Our target is a SpoVT/AbrB family transcription regulator, possibly just one domain of it, and the binder is a nanobody; residues are numbered straight along each chain.

Target sequence: MEESNMAEEVLLRFHAKISSGGRITLPETSRKYLKLKNGDFVKIRVKKVKFDESKLTIRRISEAVVYGKVASRGQITIPKHIMQALGLREGDIVEVDLLEFSYAPS

Starting nanobody: QVQLVESGGGLVQAGGSLRLSCAASGSIPFINAMGWYRQAPGKERELVAAIISNLLTYYADSVKGRFTISRDNAKNTVYLQMNSLKPEDTAVYYCNFLVLLRGNSRGDDERYWGKGTPVTVSS

Backbone model:
Amino acid sequence: MEESNMAEEVLLRFHAKISSGGRITLPETSRKYLKLKNGDFVKIRVKKVKFDESKLTIRRISEAVVYGKVASRGQITIPKHIMQALGLREGDIVEVDLLEFSYAPS
Amino acid sequence: QVQLVESGGGLVQAGGSLRLSCAASGSIPFINAMGWYRQAPGKERELVAAIISNLLTYYADSVKGRFTISRDNAKNTVYLQMNSLKPEDTAVYYCNFLVLLRGNSRGDDERYWGKGTPVTVSS
């Protein structure tokens, strides 16, 4: 296998459209499932994808790991340098893997 | 341990309607895509309609404007409303879920298929 390193466990996966400021939204159902709230921390893998409509398959083109803080309504910001590195822009759909999270101290 | 159960197929006259349902049983933390395929005798299985993460819908050209896919997130159920049915829609219809199961260290989606529900459209 060309990626002989062990794959990191994926806790959840979703797709999101990138909004202004490089923001993506963690779905409400996922937030409720993991009890994630404003201020919590996440490690995510953001993937540039293309959908093959003829086969209902998802082609993964490139990816990067982002460490983020969950903002109001579940928003997570993709840093500008990551957006540039992956060639992502507002309106693009990404596949997101949640790799780790931690609750903020209350 | 995911099982998909289809229902709603049957015999209908051309111009009629049917509603297919497909419900997943068992514990499914994340469903990334839900779709309907069909296979007529002697033909390859073809994708008819799909929902990807509630963000994108796909329809085969042959069914656009006549078929509508929808989902009920609370019930892990996908529906296919089939209107203005034609004899060429006759096939076995299969639902398909693309699922991320908890504990999958590779992070790959797993694809699950229903057993199929036959639809016959008479002229």
């Amino acid at each position: 296998m060309e990626e002989s390193n062990m794959a990191e466990e994926v806790l959840l996966r979703f797709h999101a459209k990138i909004s202004s400021g490089g923001r993506i939204t963690l779905p409400e159902t996922s937030r409720k499932y993991l009890k994630l709230k404003n201020g919590d921390f996440v490690k995510i893998r953001v993937k540039k994808v293309k959908f093959d409509e003829s086969k209902l398959t998802i082609r993964r083109i490139s990816e990067a790991v982002v460490y983020g803080k969950v903002a109001s309504r579940g928003q997570i910001t993709i840093p500008k340098h990551i957006m540039q590195a992956l060639g992502l822009r507002e309106g693009d759909i990404v596949e997101v893997d949640l790799l780790e999270f931690s609750y903020a101290p209350s | 341990q995911v099982q998909l159960v289809e229902s709603g197929g049957g015999l209908v006259q051309a111009g009629g309607s049917l509603r297919l349902s497909c419900a997943a049983s068992g514990s499914i933390p994340f469903i990334n895509a839900m779709g309907w395929y069909r296979q007529a005798p002697g033909k390859e299985r073809e994708l008819v309609a799909a929902i990807i993460s509630n963000l994108l819908t796909y329809y085969a050209d042959s069914v656009k404007g006549r078929f509508t896919i929808s989902r009920d997130n609370a019930k892990n159920t996908v529906y296919l409303q089939m209107n203005s049915l034609k004899p060429e829609d006759t096939a076995v219809y299969y639902c398909n879920f693309l699922v991320l199961l908890r504990g999958n260290s590779r992070g790959d989606d797993e694809r699950y298929w229903g057993k199929g529900t036959p639809v016959t459209v008479s002229s």

Nobody has measured binding here: every structure and every outcome I describe is computed by a structure prediction model.

Round one is a single swap, N to V at position 32, in the first binding loop, CDR1. What it produces, where the target is concerned, is predicted to be essentially unaltered binding, so the starting design stays as the baseline. The binder's N32 rests against the target's R13. The valine only grazes R13, H15 and I58. Asparagine is polar and valine is not, but N32 shows no hydrogen bond in this baseline, so there is probably little polar contact to lose.

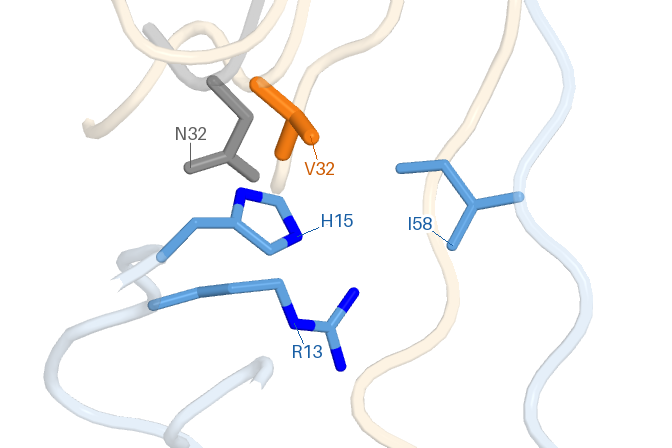
Close-up of N32V, with the old side chain in gray, the new one in orange and target residues R13, H15 and I58 in blue. Each close-up shows one of several predicted models, with close polar atoms joined by dashes; the text counts only contacts that most of the models share.

Round two pairs F to Y at position 30, also in CDR1, with L to I at position 100, in CDR3. For this binder, the pair is predicted to hinder binding, and the baseline stays put. Before the swaps, F30 lies against the target's L11 and L12, while L100 sits on V10 and R13. The model offers no trustworthy picture of the new contacts. One plausible reason is that tyrosine brings a polar hydroxyl to a greasy patch, but the two swaps came together, so we can't divide the blame.

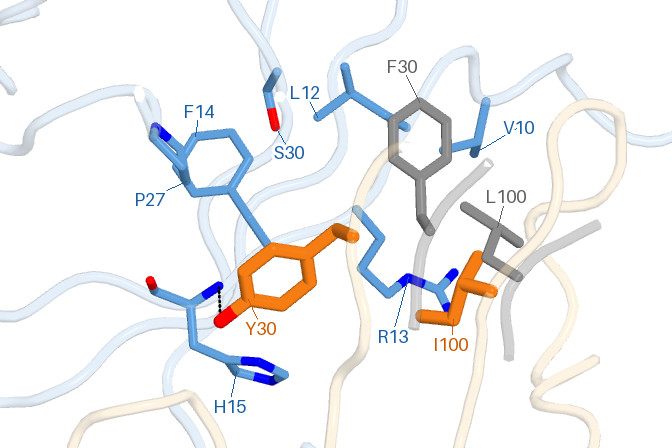
Close-up of F30Y and L100I, with target residues V10, L12, R13, F14, H15, P27 and S30.

Round three makes three swaps: F to G at position 30, L to I at position 55 in CDR2, and R to G at position 111 in CDR3. This variant is predicted to show weaker binding than the baseline, which we keep. In the baseline, F30 covers L11 and L12, L55 leans on H15 and A16, and the side chain of R111 hydrogen-bonds to the backbone of the target's L56. We have no reliable view of the variant's interface. Still, glycine has no side chain, so the ring at 30 and the side-chain hydrogen bond at 111 must both go, and that is my best guess at the cause.

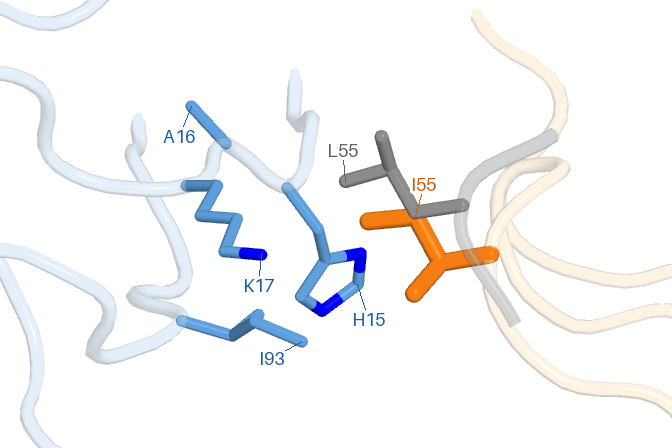
Close-up of L55I, with target residues H15, A16, K17 and I93.

Round four puts K in place of F at position 30 and F in place of R at position 102, in CDR3. Due to these swaps, the interaction is expected to be undermined, and again the baseline doesn't move. F30 is still the residue on L11 and L12; R102 has no lasting contact with the target. The new pose is too uncertain to read. A charged lysine is a poor match for two leucines, which may be the trouble, though the swap at 102 could contribute too.

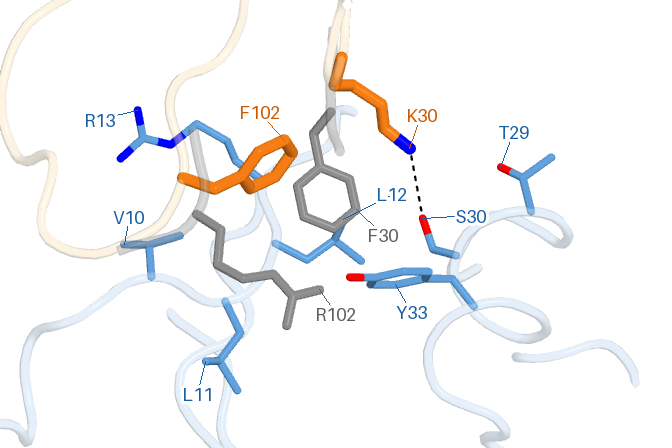
Close-up of F30K and R102F, with target residues V10, L11, L12, R13, T29, S30 and Y33.

Round five is N to V at position 96, at the start of CDR3. For this swap, predicted binding to the target is higher, and the variant becomes the new baseline. N96 makes no steady contact with the target, whereas V96 settles against the target's L56. Around it, N32 now touches H15 and L55 reaches I93, while A50 lets go of L56. This was a lone swap, so the credit is its own. The likely reason is simple: a greasy side chain suits a leucine better than a polar one does.

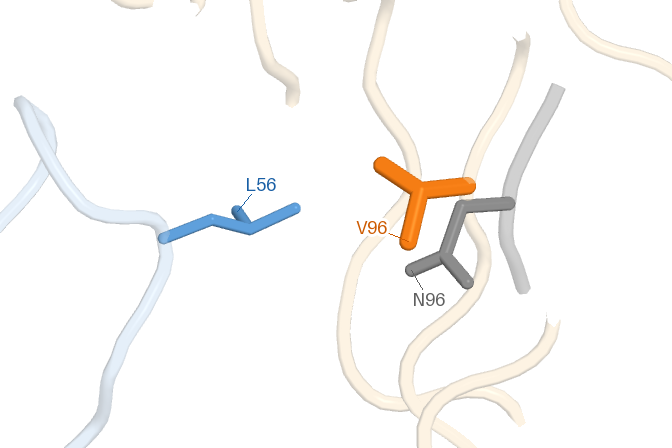
Close-up of N96V, with target residue L56.

Round six brings in three aromatics: A to W at position 50 and L to Y at position 56, both in CDR2, plus L to Y at position 98 in CDR3. What they produce, where the target is concerned, is predicted to be much weaker binding, so the round-five design remains the baseline. There, A50 just brushes the target's L56, the binder's own L56 packs against F51 and I93, and L98 sits on the target's L56. The variant's contacts can't be read with confidence. All three replacements are bulkier, so crowding is a fair suspicion, but we can't say which one matters most.

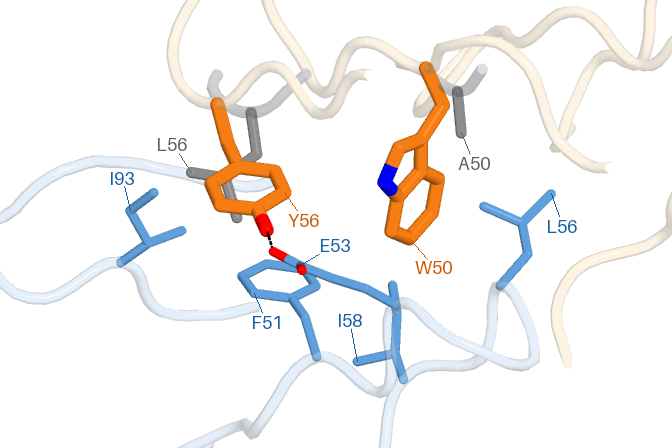
Close-up of L56Y and A50W, with target residues F51, E53, L56, I58 and I93.

Round seven swaps S to T at position 105, in CDR3. For this binder, the change is predicted to be binding-neutral, and the baseline holds. S105 lightly touches a scattered set of target residues: E8, V10, R13, R45, K47 and D97. T105 makes equally light contact with A7, E8 and E9. Threonine keeps serine's hydroxyl and adds only a methyl group, so a small effect is no surprise.

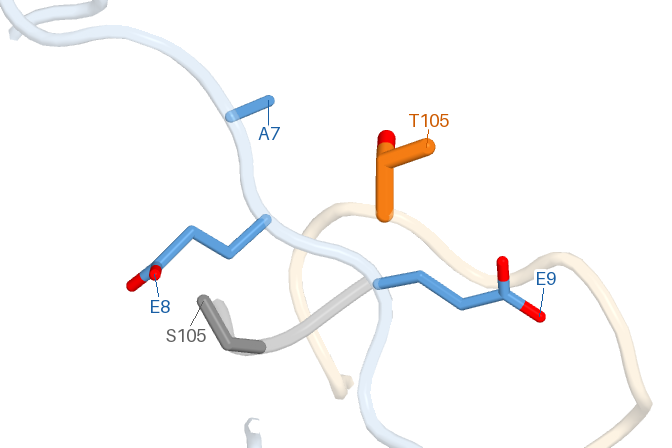
Close-up of S105T, the old binder laid onto the new pose, with target residues A7, E8 and E9.

Round eight changes two glycines in CDR3: G to H at position 103 and G to D at position 107. The variant is predicted to show binding on par with the baseline, so nothing is carried forward. G103 had paired backbone to backbone with the target's V10, and H103 has no steady contact. G107 had used its backbone to hydrogen-bond to R60; D107 forms salt bridges with R13 and K47 and packs on R60, but it also sits near the like-charged E95 and D97. Meanwhile D109 loses its salt bridge with R13, L98 moves from L56 to I58, N32 also picks up I58, and R111's side chain bonds to the backbone of K55. My reading is that new attractions and new costs roughly cancel.

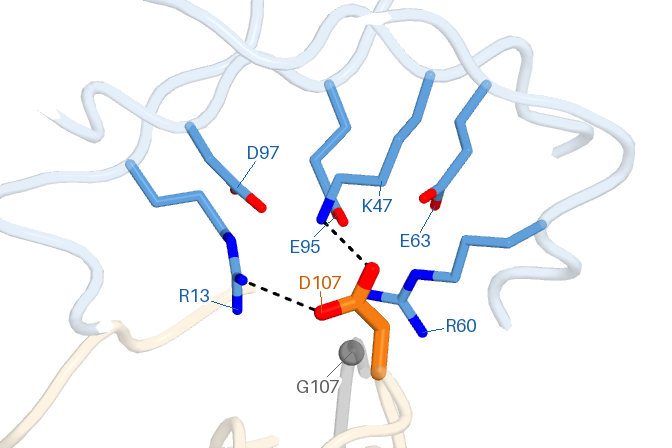
Close-up of G107D, with target residues R13, K47, R60, E63, E95 and D97.

Round nine is L to P at position 56, in CDR2. Due to this swap, the interaction is predicted to be undermined, and the baseline stays. The binder's L56 lies on the target's F51 and I93, a greasy pair that suits leucine. Where P56 ends up isn't clear from the model. Proline is smaller and more rigid, so it probably fills that spot less well.

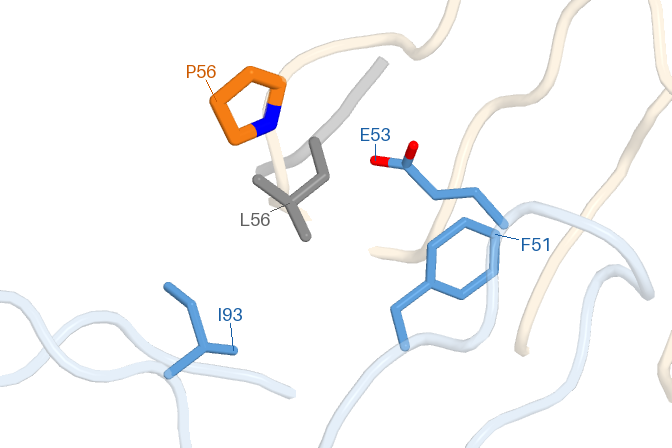
Close-up of L56P, with target residues F51, E53 and I93.

Round ten takes S to G at position 53, also in CDR2. For this swap, predicted binding to the target is steady, and we keep the same baseline. S53 hydrogen-bonds to the target's H15 and packs against it; G53 merely skims it. So a visible hydrogen bond disappears at almost no predicted cost, which suggests that it wasn't contributing much.

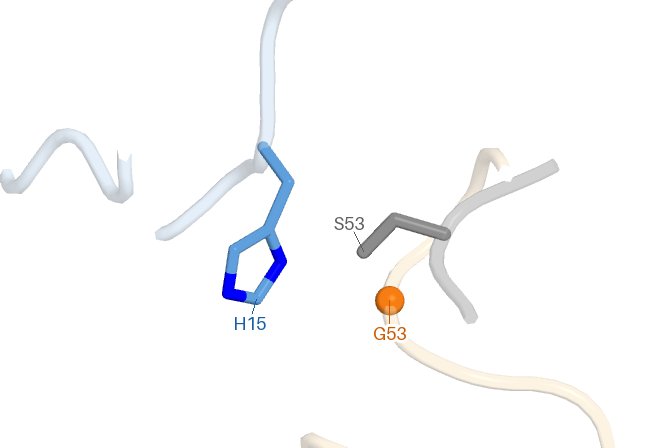
Close-up of S53G, with target residue H15.

Round eleven combines L to K at position 98 with S to N at position 105, both in CDR3. What the pair produces, where the target is concerned, is predicted to be weaker binding; the baseline is unchanged. L98 packs on the target's L56, and S105 has only loose contacts. The variant's pose is unreliable. Putting a charge where leucine met leucine is the likelier problem, although N105 was never tested by itself.

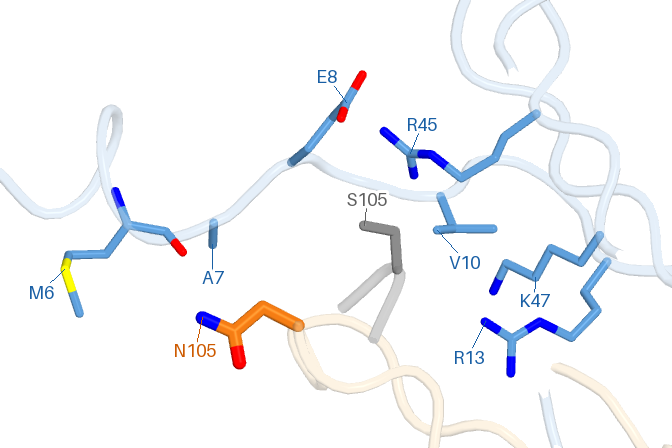
Close-up of S105N, the variant laid onto the earlier design's pose, with target residues M6, A7, E8, V10, R13, R45 and K47.

Round twelve swaps Y to K at position 58, in CDR2, and L to E at position 100, in CDR3. For this binder, the two together are predicted to help binding, and they join the baseline. Y58 had packed on E53 and S54; K58 stays on E53. L100 had covered V10 and R13, and E100 now forms a salt bridge with R13. Nearby, F30 shifts from L11 to V10, and Y37's side chain gains hydrogen bonds to the backbones of S54 and L56, while L47 loses its hold on those same two residues. Both new side chains face a target residue of opposite charge, which probably helps, but the shares can't be separated.

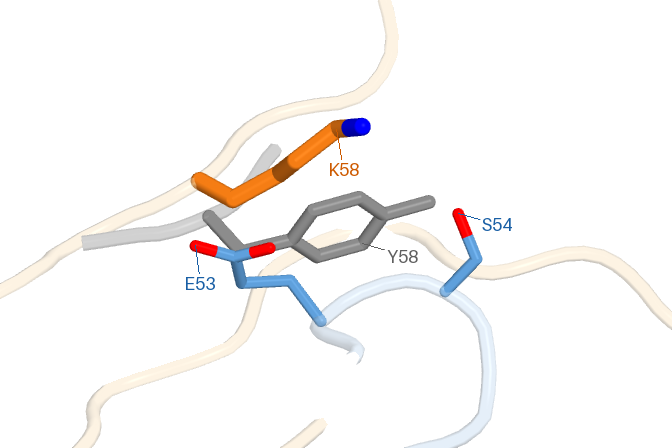
Close-up of Y58K, with target residues E53 and S54.

Round thirteen is I to V at position 51, in CDR2. This variant is predicted to show stronger binding than the baseline, so it takes over. Yet I51 had no steady contact, and V51 only brushes F51. The changes lie elsewhere: I52 reaches I58, L55 regains I93 and S105 packs on E8, while Y37 drops its bond to S54, the binder's L56 leaves I93 and S105 loses a hydrogen bond to R45. That mixed list doesn't really explain the gain.

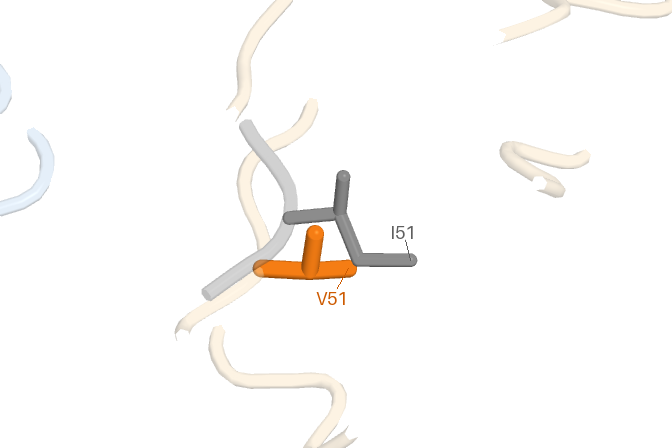
Close-up of I51V, where no target residue is close enough to be drawn.

Round fourteen makes three swaps: T to P at position 57 in CDR2, S to T at position 105, and R to K at position 111. Due to these, the interaction is predicted to be reinforced, and all three are carried forward. T57 had packed on F51 and E53 and hydrogen-bonded to E53; P57 has no steady contact. T105 keeps S105's hydrogen bonds to the backbone of E8 and adds contact with R45. K111 keeps the side-chain bond to K55's backbone and also packs on L56. G103 regains its backbone pairing with V10. The gains at 105 and 111 may outweigh the loss at 57, but nothing here isolates any one swap.

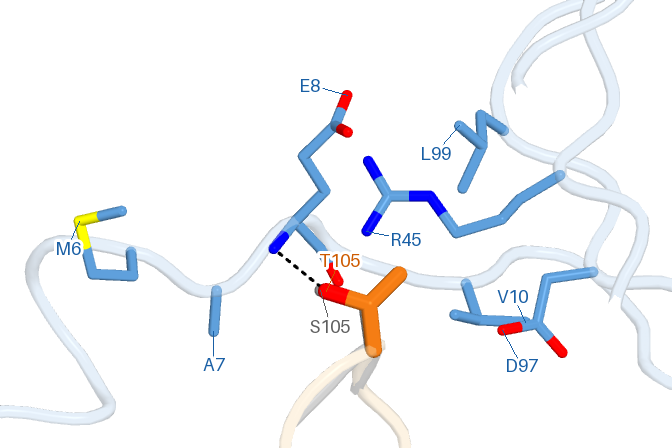
Close-up of S105T, with target residues M6, A7, E8, V10, R45, D97 and L99.

Round fifteen is G to V at position 35, in CDR1. For this swap, predicted binding to the target is lower, and the baseline stays. G35 grazes L56, and V35 grazes both F51 and L56, so the direct change is minor. But A33 loses F51 and L56, and Y37 loses S54, with only W113's new contact on L56 in return. The added bulk probably disturbs its neighbors.

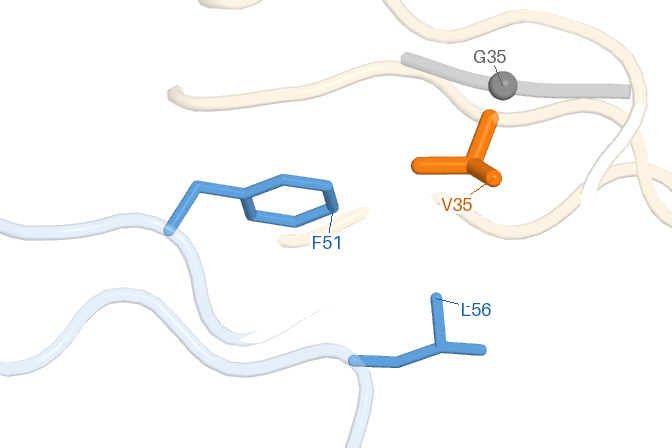
Close-up of G35V, with target residues F51 and L56.

Round sixteen changes G to R at position 103, R to G at position 106 and D to E at position 108, all in CDR3. What they produce, where the target is concerned, is predicted to be tighter binding, and the trio enters the baseline. R103 keeps the backbone pairing with V10, and its new side chain hydrogen-bonds to the backbones of V10 and L11. R106 had packed on A7 and bridged to E63, but sat near the like-charged R45; G106 just skims K47. Position 108 has no steady contact either way. E100 adds a salt bridge with R60, though it now lies near E95. The extra bonds from R103 are the plainest candidate, not a proven cause.

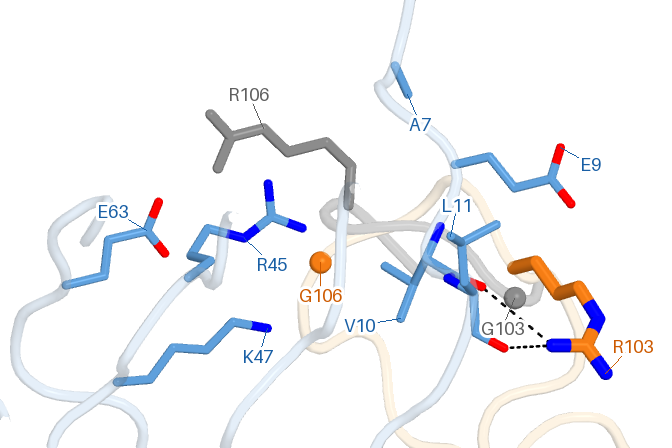
Close-up of R106G and G103R, with target residues A7, E9, V10, L11, R45, K47 and E63.

Round seventeen returns to position 30, this time F to E. For this binder, the swap is predicted to hinder binding badly, and the baseline is kept. F30 now packs on V10 and R13, while E30 only grazes R13, with no salt bridge formed. N32 also loses its hydrogen bond to R13, and R103 its backbone pairing with V10. E100 no longer crowds E95, but that is small comfort. A charged side chain is likely a poor substitute for a greasy ring beside V10.

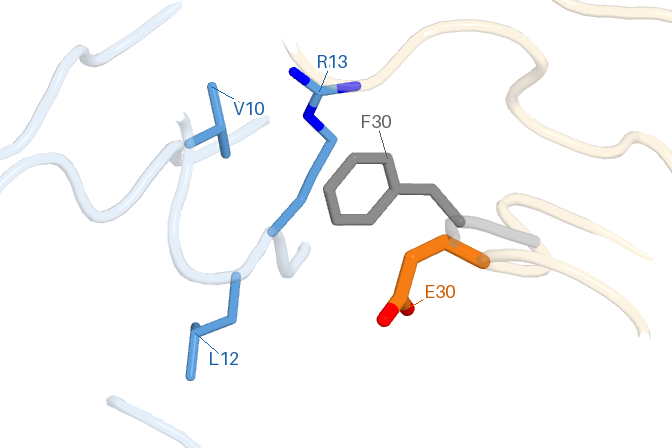
Close-up of F30E, with target residues V10, L12 and R13.

Round eighteen swaps V to W at position 96, L to M at position 98 and N to K at position 104, all in CDR3. The variant is predicted to show far weaker binding than the baseline, which stands. W96 packs on F51 as well as L56, M98 keeps T57 and I58 but gives up L56, and K104 stays on A7 just as N104 did. K58 even gains a salt bridge with E53. Against that, A33 loses F51 and L56, and Y37 loses its bond to E53's backbone. Tryptophan's size may be what pushes the neighbors off, but the three swaps are tangled together.

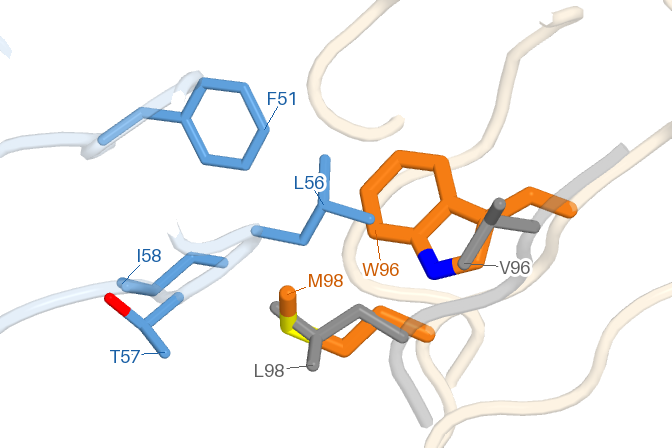
Close-up of L98M and V96W, with target residues F51, L56, T57 and I58.

Round nineteen takes I to Y at position 52 in CDR2, R to L at position 103 and K to Y at position 111. Due to these, the interaction is predicted to be severely undermined, and the baseline doesn't change. I52 had touched H15, F51, I58 and I93; Y52 keeps F51 and I58, adds L56, and loses the other two. L103 merely brushes V10 and R13, with R103's hydrogen bonds gone. Y111 still packs on L56 and bonds to its backbone instead of K55's. L47 gains S54 and K55, but F30 loses V10, N32 its bond to R13, and A33 its contact with F51. Leucine's side chain can't hydrogen-bond, so position 103 is one likely weak point among three.

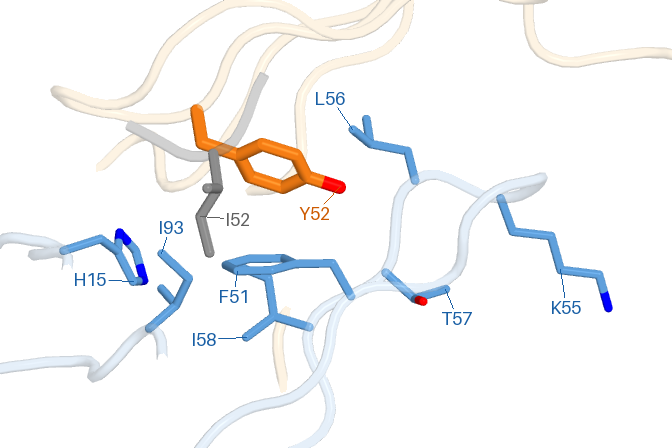
Close-up of I52Y, with target residues H15, F51, K55, L56, T57, I58 and I93.

So the best design overall is the one from round sixteen, predicted to bind far better than the starting nanobody.

Final nanobody: QVQLVESGGGLVQAGGSLRLSCAASGSIPFINAMGWYRQAPGKERELVAAVISNLLPKYADSVKGRFTISRDNAKNTVYLQMNSLKPEDTAVYYCVFLVELRRNTGGEDEKYWGKGTPVTVSS

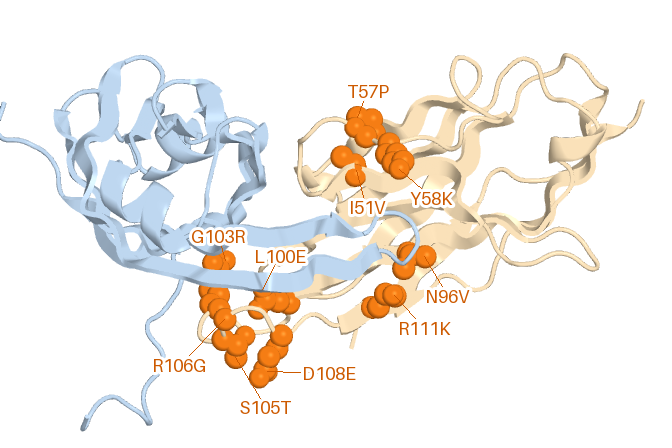
The whole final complex, with the target in pale blue, the binder in pale orange and the side chains that differ from the start as orange spheres.

What does this target want from a binder, then? The predictions favor a greasy center with polar and charged contacts around it. The target's F51, L56, I58 and I93 call for medium-sized greasy side chains: V at 96, L at 98, I at 52, and L at 55 and 56. Only the gain from valine at 96 and the loss from proline at 56 were seen in isolation; the rest is inferred from groups of swaps.

Position 30 wants phenylalanine. Y, G, K and E all did worse, though only E was tried alone. Keep glycine at 35, and probably something small at 50, since bulk there went with losses.

Around that center, the target's R13 and R60 suit an acid at 100, and E53 suits a lysine at 58. R at 103 and K at 111 can hydrogen-bond to the target's backbone. These four arrived in groups, so their individual worth is unsettled. Valine at 51 is predicted to help by itself, for reasons the contacts don't show.

Positions 32 and 53 look forgiving, at least for the one swap tried at each in early baselines, and 105 accepts serine or threonine. What to avoid is charge on the greasy patch, oversized rings where space is tight, and trusting any single hydrogen bond to matter just because it is visible.